The binder covered a largely helical surface of a bacterial tetratricopeptide repeat protein, where a patch of aromatic and aliphatic side chains adjoins a stretch rich in arginine and lysine. All structures and outcomes here are a model's predictions, plausible but not verified by measurement.

Target sequence: MFGQWKKILVVAIVAFVLYMGCNSQTMLKTESFFRKENPNLAMTPKVCYFLGNIAYMTFRYQLAVSIIDRNLKDFPYAPGATNAEFRRALSYEKLGKYDTAIKYYEEFLFAHPKDNRYESVSNRVAKLKALHQES

Starting binder, a 78-residue minibinder: SLREIAEEMLEGLFEFVNGGEMDKDDIEEINVEDSDDEDSEEEKARRRAELRRRRIIRVAGIFAVIAIILLLLVLEAL

Modelled complex:
């Protein structure tokens, strides 16, 4: 049985690492490290898409689109790329950049005609065009 | 070993977050925005808040799994 101080220190280290993992700068450093130093590691695409998805899930849409754009450029066929394409378009919509969002939604529809989100995205594009285009 | 357990948990986490398990929420989010020509903006805002709350709960679960993975790795190093 070791002292309670060592338990507290271990918990504090774990909590601090989790906090830093959620920090935008730490996420970008981690992404850059894996992409630059370990591009051929099988885990690298998984980490990079994971970080983009965490940014998306925590409502940091500007960060999410920046990470996702790099991921789709570097790892276009990795598992999770299709979800990233959808989430990029949705993130631009949340940022209020409707023309950009419509563009990426349409690219998603063109690239993935059998995706189960197809009908929902198609309806959304039509509605966005009606709301944010004058003619 | 603890490392092997942590690696398996990490792989499962990546599959859950990056894969299709989350796309049902994404579809529901789109459907809330589209379904409501007849609904007031207040009702639409309530549905968005519910989706937001559910996402926060899932993010908390994801971070709980990450904390467990990190703890296993720290214990392996000790």
């Amino acid at each position: 049985m070791f002292g309670q101080w060592k338990k507290i220190l271990v918990v504090a280290i774990v909590a601090f690492v989790l906090y830093m993992g959620c920090n935008s700068q730490t996420m970008l450093k981690t992404e850059s490290f894996f992409r630059k130093e370990n591009p051929n590691l099988a885990m690298t695409p998984k980490v990079c898409y994971f970080l983009g998805n965490i940014a998306y899930m925590t409502f940091r849409y500007q960060l999410a689109v920046s990470i996702i754009d790099r991921n789709l450029k570097d790892f276009p066929y990795a598992p999770g790329a299709t979800n990233a394409e959808f989430r990029r378009a949705l993130s631009y919509e949340k940022l209020g950049k409707y023309d950009t969002a419509i563009k990426y939604y349409e690219e998603f529809l063109f690239a993935h005609p059998k995706d189960n989100r197809y009908e929902s995205v198609s309806n959304r594009v039509a509605k966005l065009k009606a709301l944010h285009q004058e003619s | 070993s603890l490392r092997e357990i942590a690696e398996e948990m990490l792989e499962g986490l990546f599959e859950f977050v990056n894969g299709g398990e989350m796309d049902k929420d994404d579809i529901e989010e789109i459907n809330v925005e589209d379904s409501d020509d007849e609904d007031s903006e207040e009702e639409k805002a309530r549905r968005r808040a519910e989706l937001r709350r559910r996402r926060i709960i899932r993010v908390a679960g994801i971070f709980a799994v990450i904390a467990i993975i990190l703890l296993l790795l720290v214990l392996e190093a000790l």

The binder's first helix lay against target K46 and F50, its second ran past target F86 toward R124, and its third crossed target M57 and F59. Each step was made on the baseline, the best design up to that point.

## Step 1: L13Q, D23N, E29K

With L13Q, D23N and E29K, the design scored far below the baseline and was dropped. Binder L13 had rested on target F50, D23 had lain against target R117, and E29 had touched target L90 and formed a salt bridge with K94. The variant could not be placed reliably, so its contacts are unknown. A polar group beside F50 and a positive charge facing K94 are both plausible liabilities.

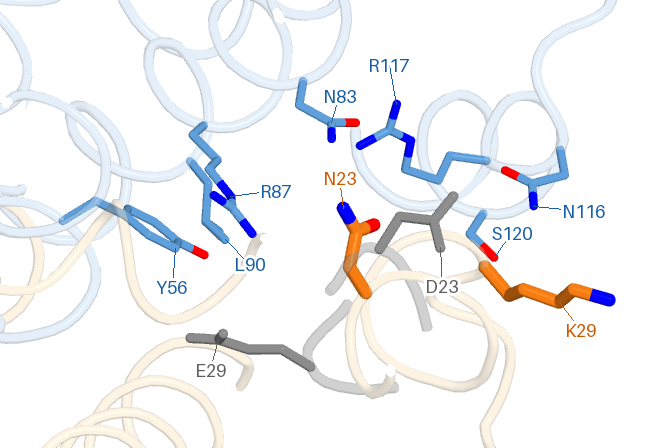
E29K and D23N, laid onto the earlier design's pose near target R87, L90 and R117, with old side chains gray, new ones orange and target residues blue. Only one of the repeated predictions is pictured each time, with dashes for its possible hydrogen bonds; a bond that most other predictions lack is treated as absent in the text.

## Step 2: G19S, K44E, R55F

G19S, K44E and R55F together were predicted to weaken binding and were not kept. Binder S19 preserved the backbone hydrogen bond to target N83, and E44 removed a positive charge near target K127. Binder R55 had hydrogen-bonded to target Y56 and Y61 while lying across Y56, M57 and F59, whereas phenylalanine met only F59. The ring's inability to make those bonds was a likely cost, although binder N18 and I30 also lost contacts.

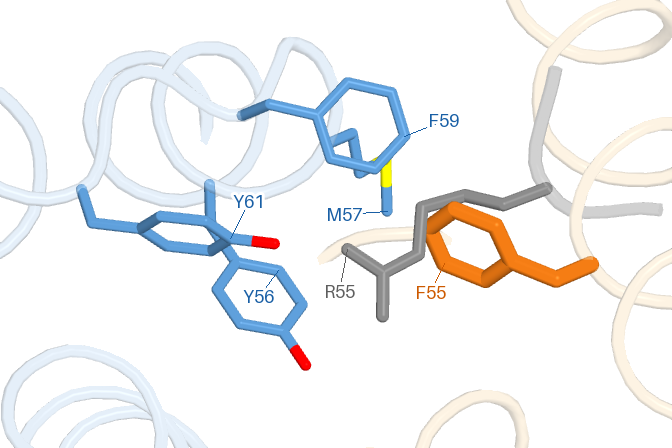
R55F beside target Y56, M57, F59 and Y61.

## Step 3: D37N

D37N scored level with the baseline, which stayed in place. Binder D37, in a loop, had formed a salt bridge with target K127, and asparagine found no lasting partner. That exposed charge pair apparently contributed little.

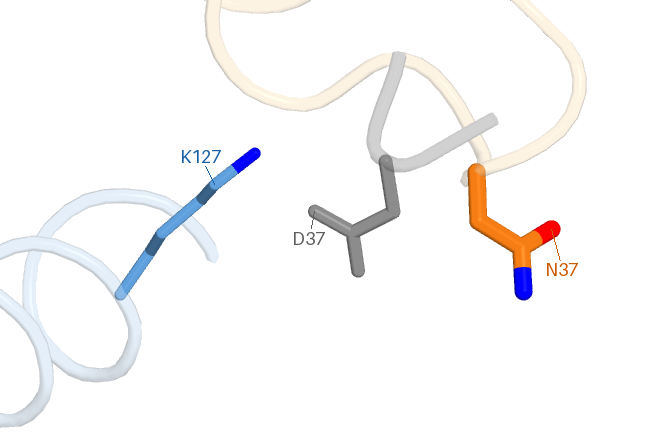
D37N near target K127.

## Step 4: E29D

Predicted binding was essentially unchanged by E29D, and it was not adopted. The shorter binder side chain lost its contact with target L90 but kept the salt bridge to K94, suggesting that either acid had enough reach.

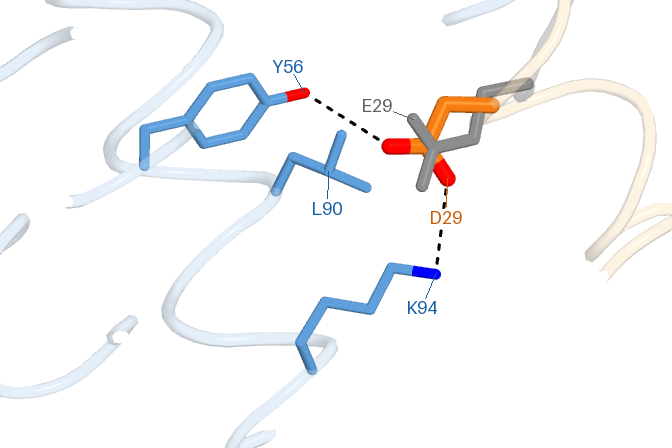
E29D with target Y56, L90 and K94.

## Step 5: E29D, I66V, A67R

Combining E29D with I66V and A67R also gave a score close to the baseline's, and none was retained. Binder D29 again paired with target K94. Binder I66 had leaned on target F50, while the smaller valine only grazed F50 and L18. At binder position 67, arginine touched target L18 as alanine had. This part of the third helix seemed tolerant of changes in size.

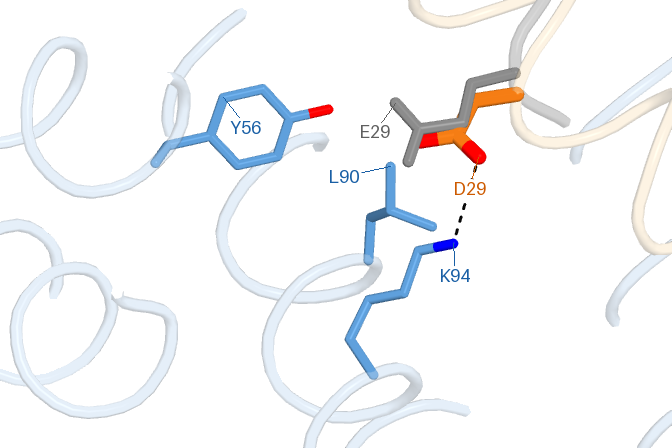
E29D alongside target Y56, L90 and K94.

## Step 6: I30M

I30M was predicted to strengthen binding and became the new baseline. In the binder's second helix, methionine met the same target residues as isoleucine: F86, Y105, S120 and R124. The partners therefore do not explain the gain, though a flexible, unbranched chain may fit among them better. Nearby, binder D23 gained contact with target F86 and a salt bridge to R87, while binder D26 lost its bridge to that arginine.

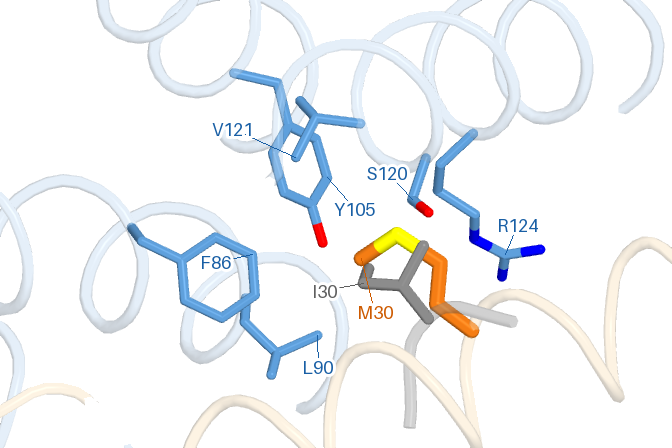
I30M among target F86, L90, Y105, S120, V121 and R124.

## Step 7: F14H, D26N, R55K

The variant carrying F14H, D26N and R55K scored far below the baseline and was discarded. Binder F14 had nestled among target M43, K46, V47 and F50. The more polar histidine added a hydrogen bond to the K46 backbone but lost M43 and V47, and binder N18 lost its backbone-directed bonds to target K46 and F50.

Binder N26 kept the hydrogen bond to target Y56 but left F86. Lysine at binder position 55 reproduced none of arginine's bonds to target Y56 and Y61 and sat near the like-charged K94. All three helices lost contacts, so no single cause can be assigned.

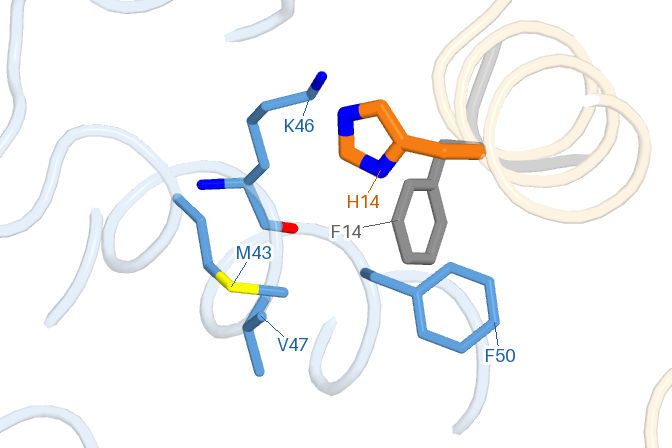
F14H against target M43, K46, V47 and F50.

## Step 8: D23T, D34N, I66L

D23T, D34N and I66L together scored above the baseline, and all were carried forward. Binder D23 had formed salt bridges with target R87 and R117. Threonine instead fitted against N83, F86 and R87 and hydrogen-bonded to R117. Binder N34 exchanged a salt bridge with target R124 for a hydrogen bond to the S120 backbone, lying against N123 and R124. At binder position 66, the contact moved from target L18 to F50.

The substitutions were not isolated, but the result suggests that well-fitted neutral polar groups can serve this basic surface in place of acids.

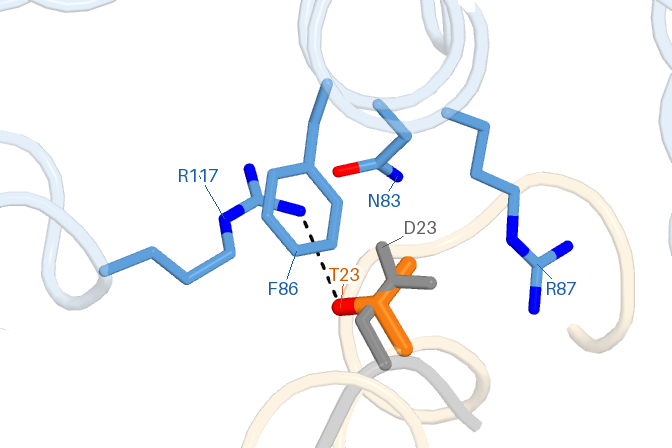
D23T with target N83, F86, R87 and R117.

## Step 9: E33D

E33D made no appreciable difference to predicted binding and was set aside. Binder E33 had hydrogen-bonded to target K127 through its backbone. Aspartate lost that bond and sat near the acidic target E93, with neither change appearing to matter much.

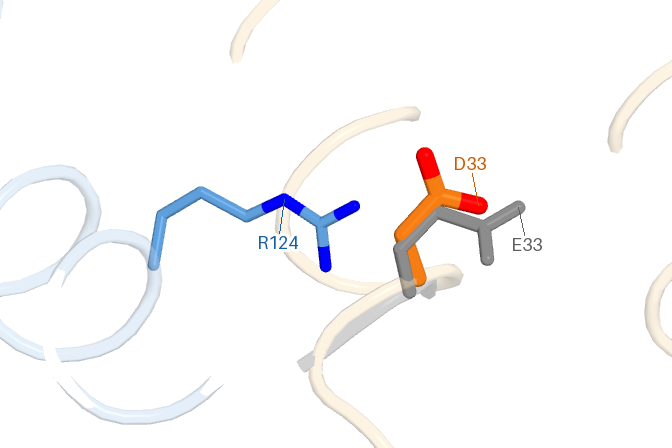
E33D near target R124.

## Step 10: E11K, M22A, D36G

The design with E11K, M22A and D36G scored about even with the baseline and did not replace it. Binder K11 gave up glutamate's contact with target M43. Binder A22 no longer reached target M57 but kept the backbone hydrogen bond to R87. In the binder's loop, G36 lost a salt bridge to target K127, echoing the tolerated loss at position 37.

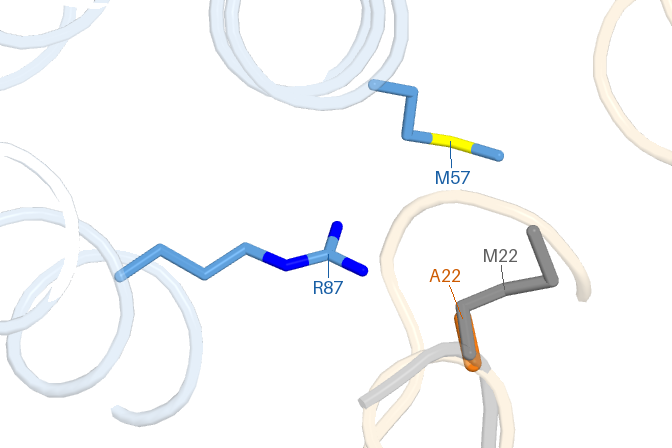
M22A beside target M57 and R87.

## Step 11: V59A

V59A left predicted binding about where it was, so valine remained. Binder V59 had rested against target M57, which alanine only brushed. New contacts from binder R55 to target Y56 and from binder F63 to target T58 may have compensated.

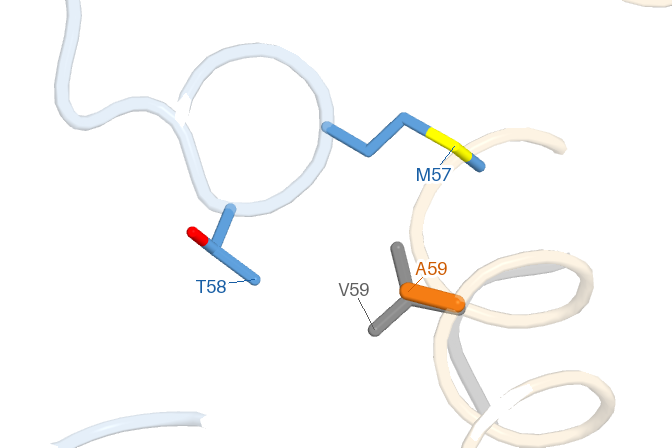
V59A next to target M57 and T58.

## Step 12: F14I, E33L, A67V

F14I, E33L and A67V were predicted to weaken binding as a group and were rejected. Binder I14 kept target K46 and F50 but, like histidine, lost M43 and V47. Binder L33 lay against target R124, with its backbone bond shifting there from K127, and binder V67 made fuller contact with target V14. The reduced coverage at position 14 may have outweighed these additions, though binder T23 also lost its contacts with target F86 and R117.

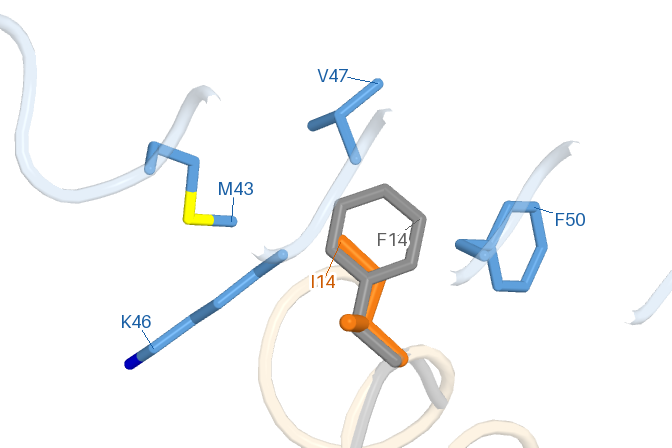
F14I among target M43, K46, V47 and F50.

## Step 13: M30W, D36W, R55D

Predicted binding weakened sharply with M30W, D36W and R55D, and the baseline stood. Binder W30 touched the same target residues as methionine, by now including L90 and V121, but its bulk may have disturbed binder D26 and N31, which lost their contacts with target F86 and S120, respectively. Binder W36 lost the bridge to target K127, a loss tolerated earlier. Binder D55 retained none of arginine's interactions with target Y56, M57, F59 and Y61, making it a likely contributor.

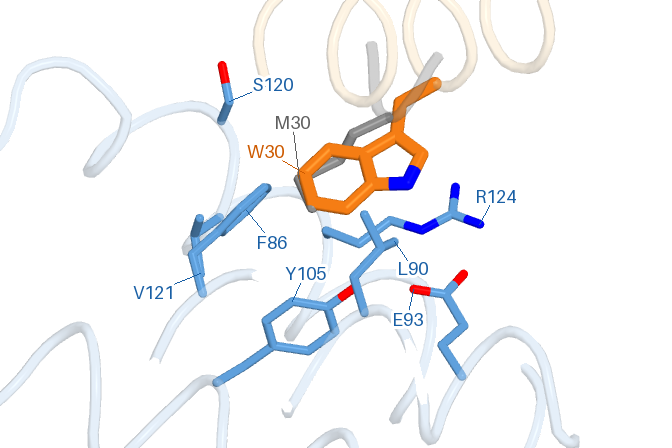
M30W surrounded by target residues including F86, L90, Y105 and R124.

## Step 14: G20P, M22L, I68V

G20P, M22L and I68V produced a design that scored above the baseline and took its place. Binder P20 lightly touched target N83 and R117, where glycine had only skimmed N83. Binder L22 kept the contact with target M57 but lost the backbone bond to R87, and position 68 had no persistent target partner before or after. These contacts do not explain the gain. Proline may have stiffened the start of the second helix, but it was never tested alone.

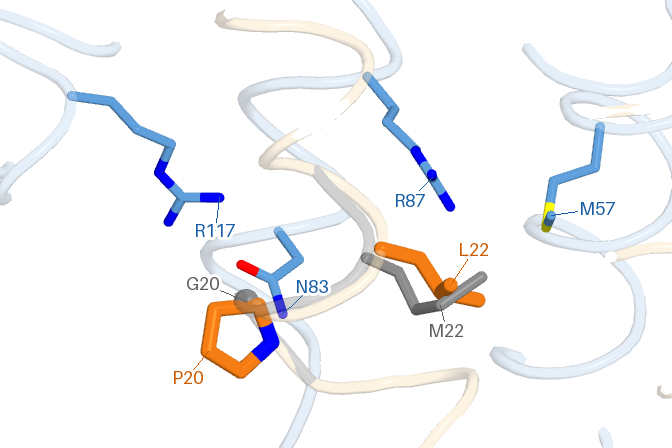
M22L and G20P near target M57, N83, R87 and R117.

## Step 15: E11Q

E11Q scored on a par with the baseline and was not taken up. Binder E11 had formed a salt bridge with target K46, whereas glutamine lay against M43. As with lysine earlier, the negative charge here appeared dispensable.

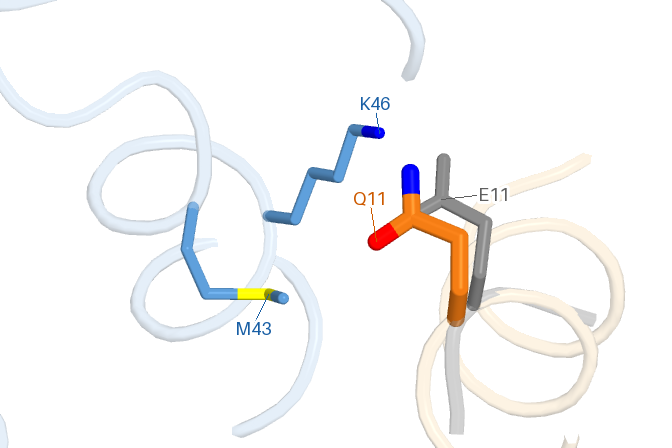
E11Q with target M43 and K46.

## Step 16: E33Q, N34E, R55V

With E33Q, N34E and R55V, the design scored below the baseline and was not kept. Binder position 33 remained marginal to the interface. Binder E34 still lay against target N123 and R124, but bonded to the backbone of R124 rather than S120. Binder V55 kept nonpolar contact with target M57 and F59 while losing Y56 and Y61, again pointing to the value of arginine's hydrogen bonds.

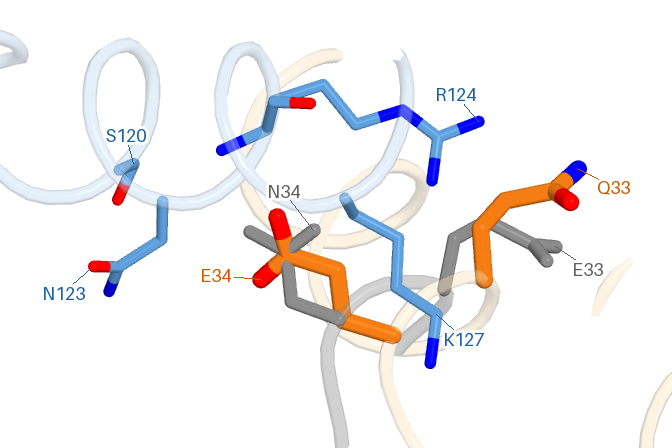
N34E and E33Q beside target S120, N123, R124 and K127.

## The resulting design

The best design came from step 14 and carried G20P, M22L, D23T, I30M, D34N, I66L and I68V. It scored far above the start, with a confidently modelled interface.

Final binder: SLREIAEEMLEGLFEFVNGPELTKDDIEEMNVENSDDEDSEEEKARRRAELRRRRIIRVAGIFAVLAVILLLLVLEAL

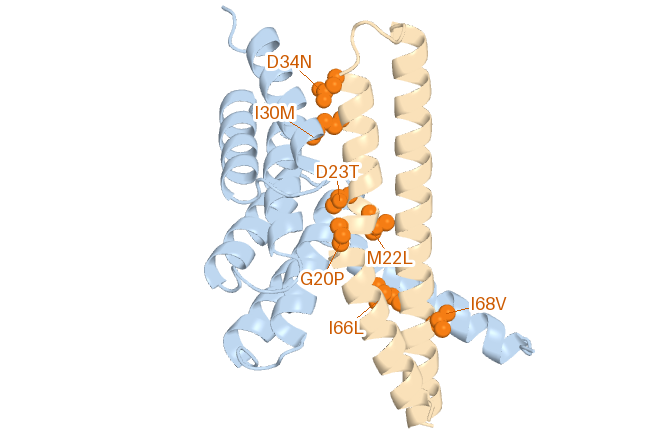
The whole final complex, with the target pale blue, the binder pale orange and side chains that differ from the start as orange spheres.

## What the target wants

The predictions favor nonpolar coverage of target F50 and M57, supplied by binder L13, F14, V17, L22, I62 and L66. Phenylalanine at binder position 14 also reached target M43 and V47, which neither replacement did. Beside it, binder N18 hydrogen-bonded to target N53 and to the backbone of K46 and F50, though it was never varied.

Along the second helix, they favor methionine at binder position 30, among target F86, L90, Y105 and V121. This was the only gain traced to a single substitution. Neutral polar T23 and N34 and proline at position 20 belonged to improved combinations, while binder D26 and E29 supplied acids facing target R87 and K94.

On the third helix, they favor arginine at binder position 55, which combined a long chain against target M57 and F59 with hydrogen bonds to Y56 and Y61. Every variant replacing it scored lower, though each carried other substitutions.

The changes to avoid, on this combined evidence, are replacing binder R55 or F14, and possibly placing tryptophan at position 30 or lysine at position 29. Salt bridges from binder positions 11, 36 and 37 could be given up with little predicted effect.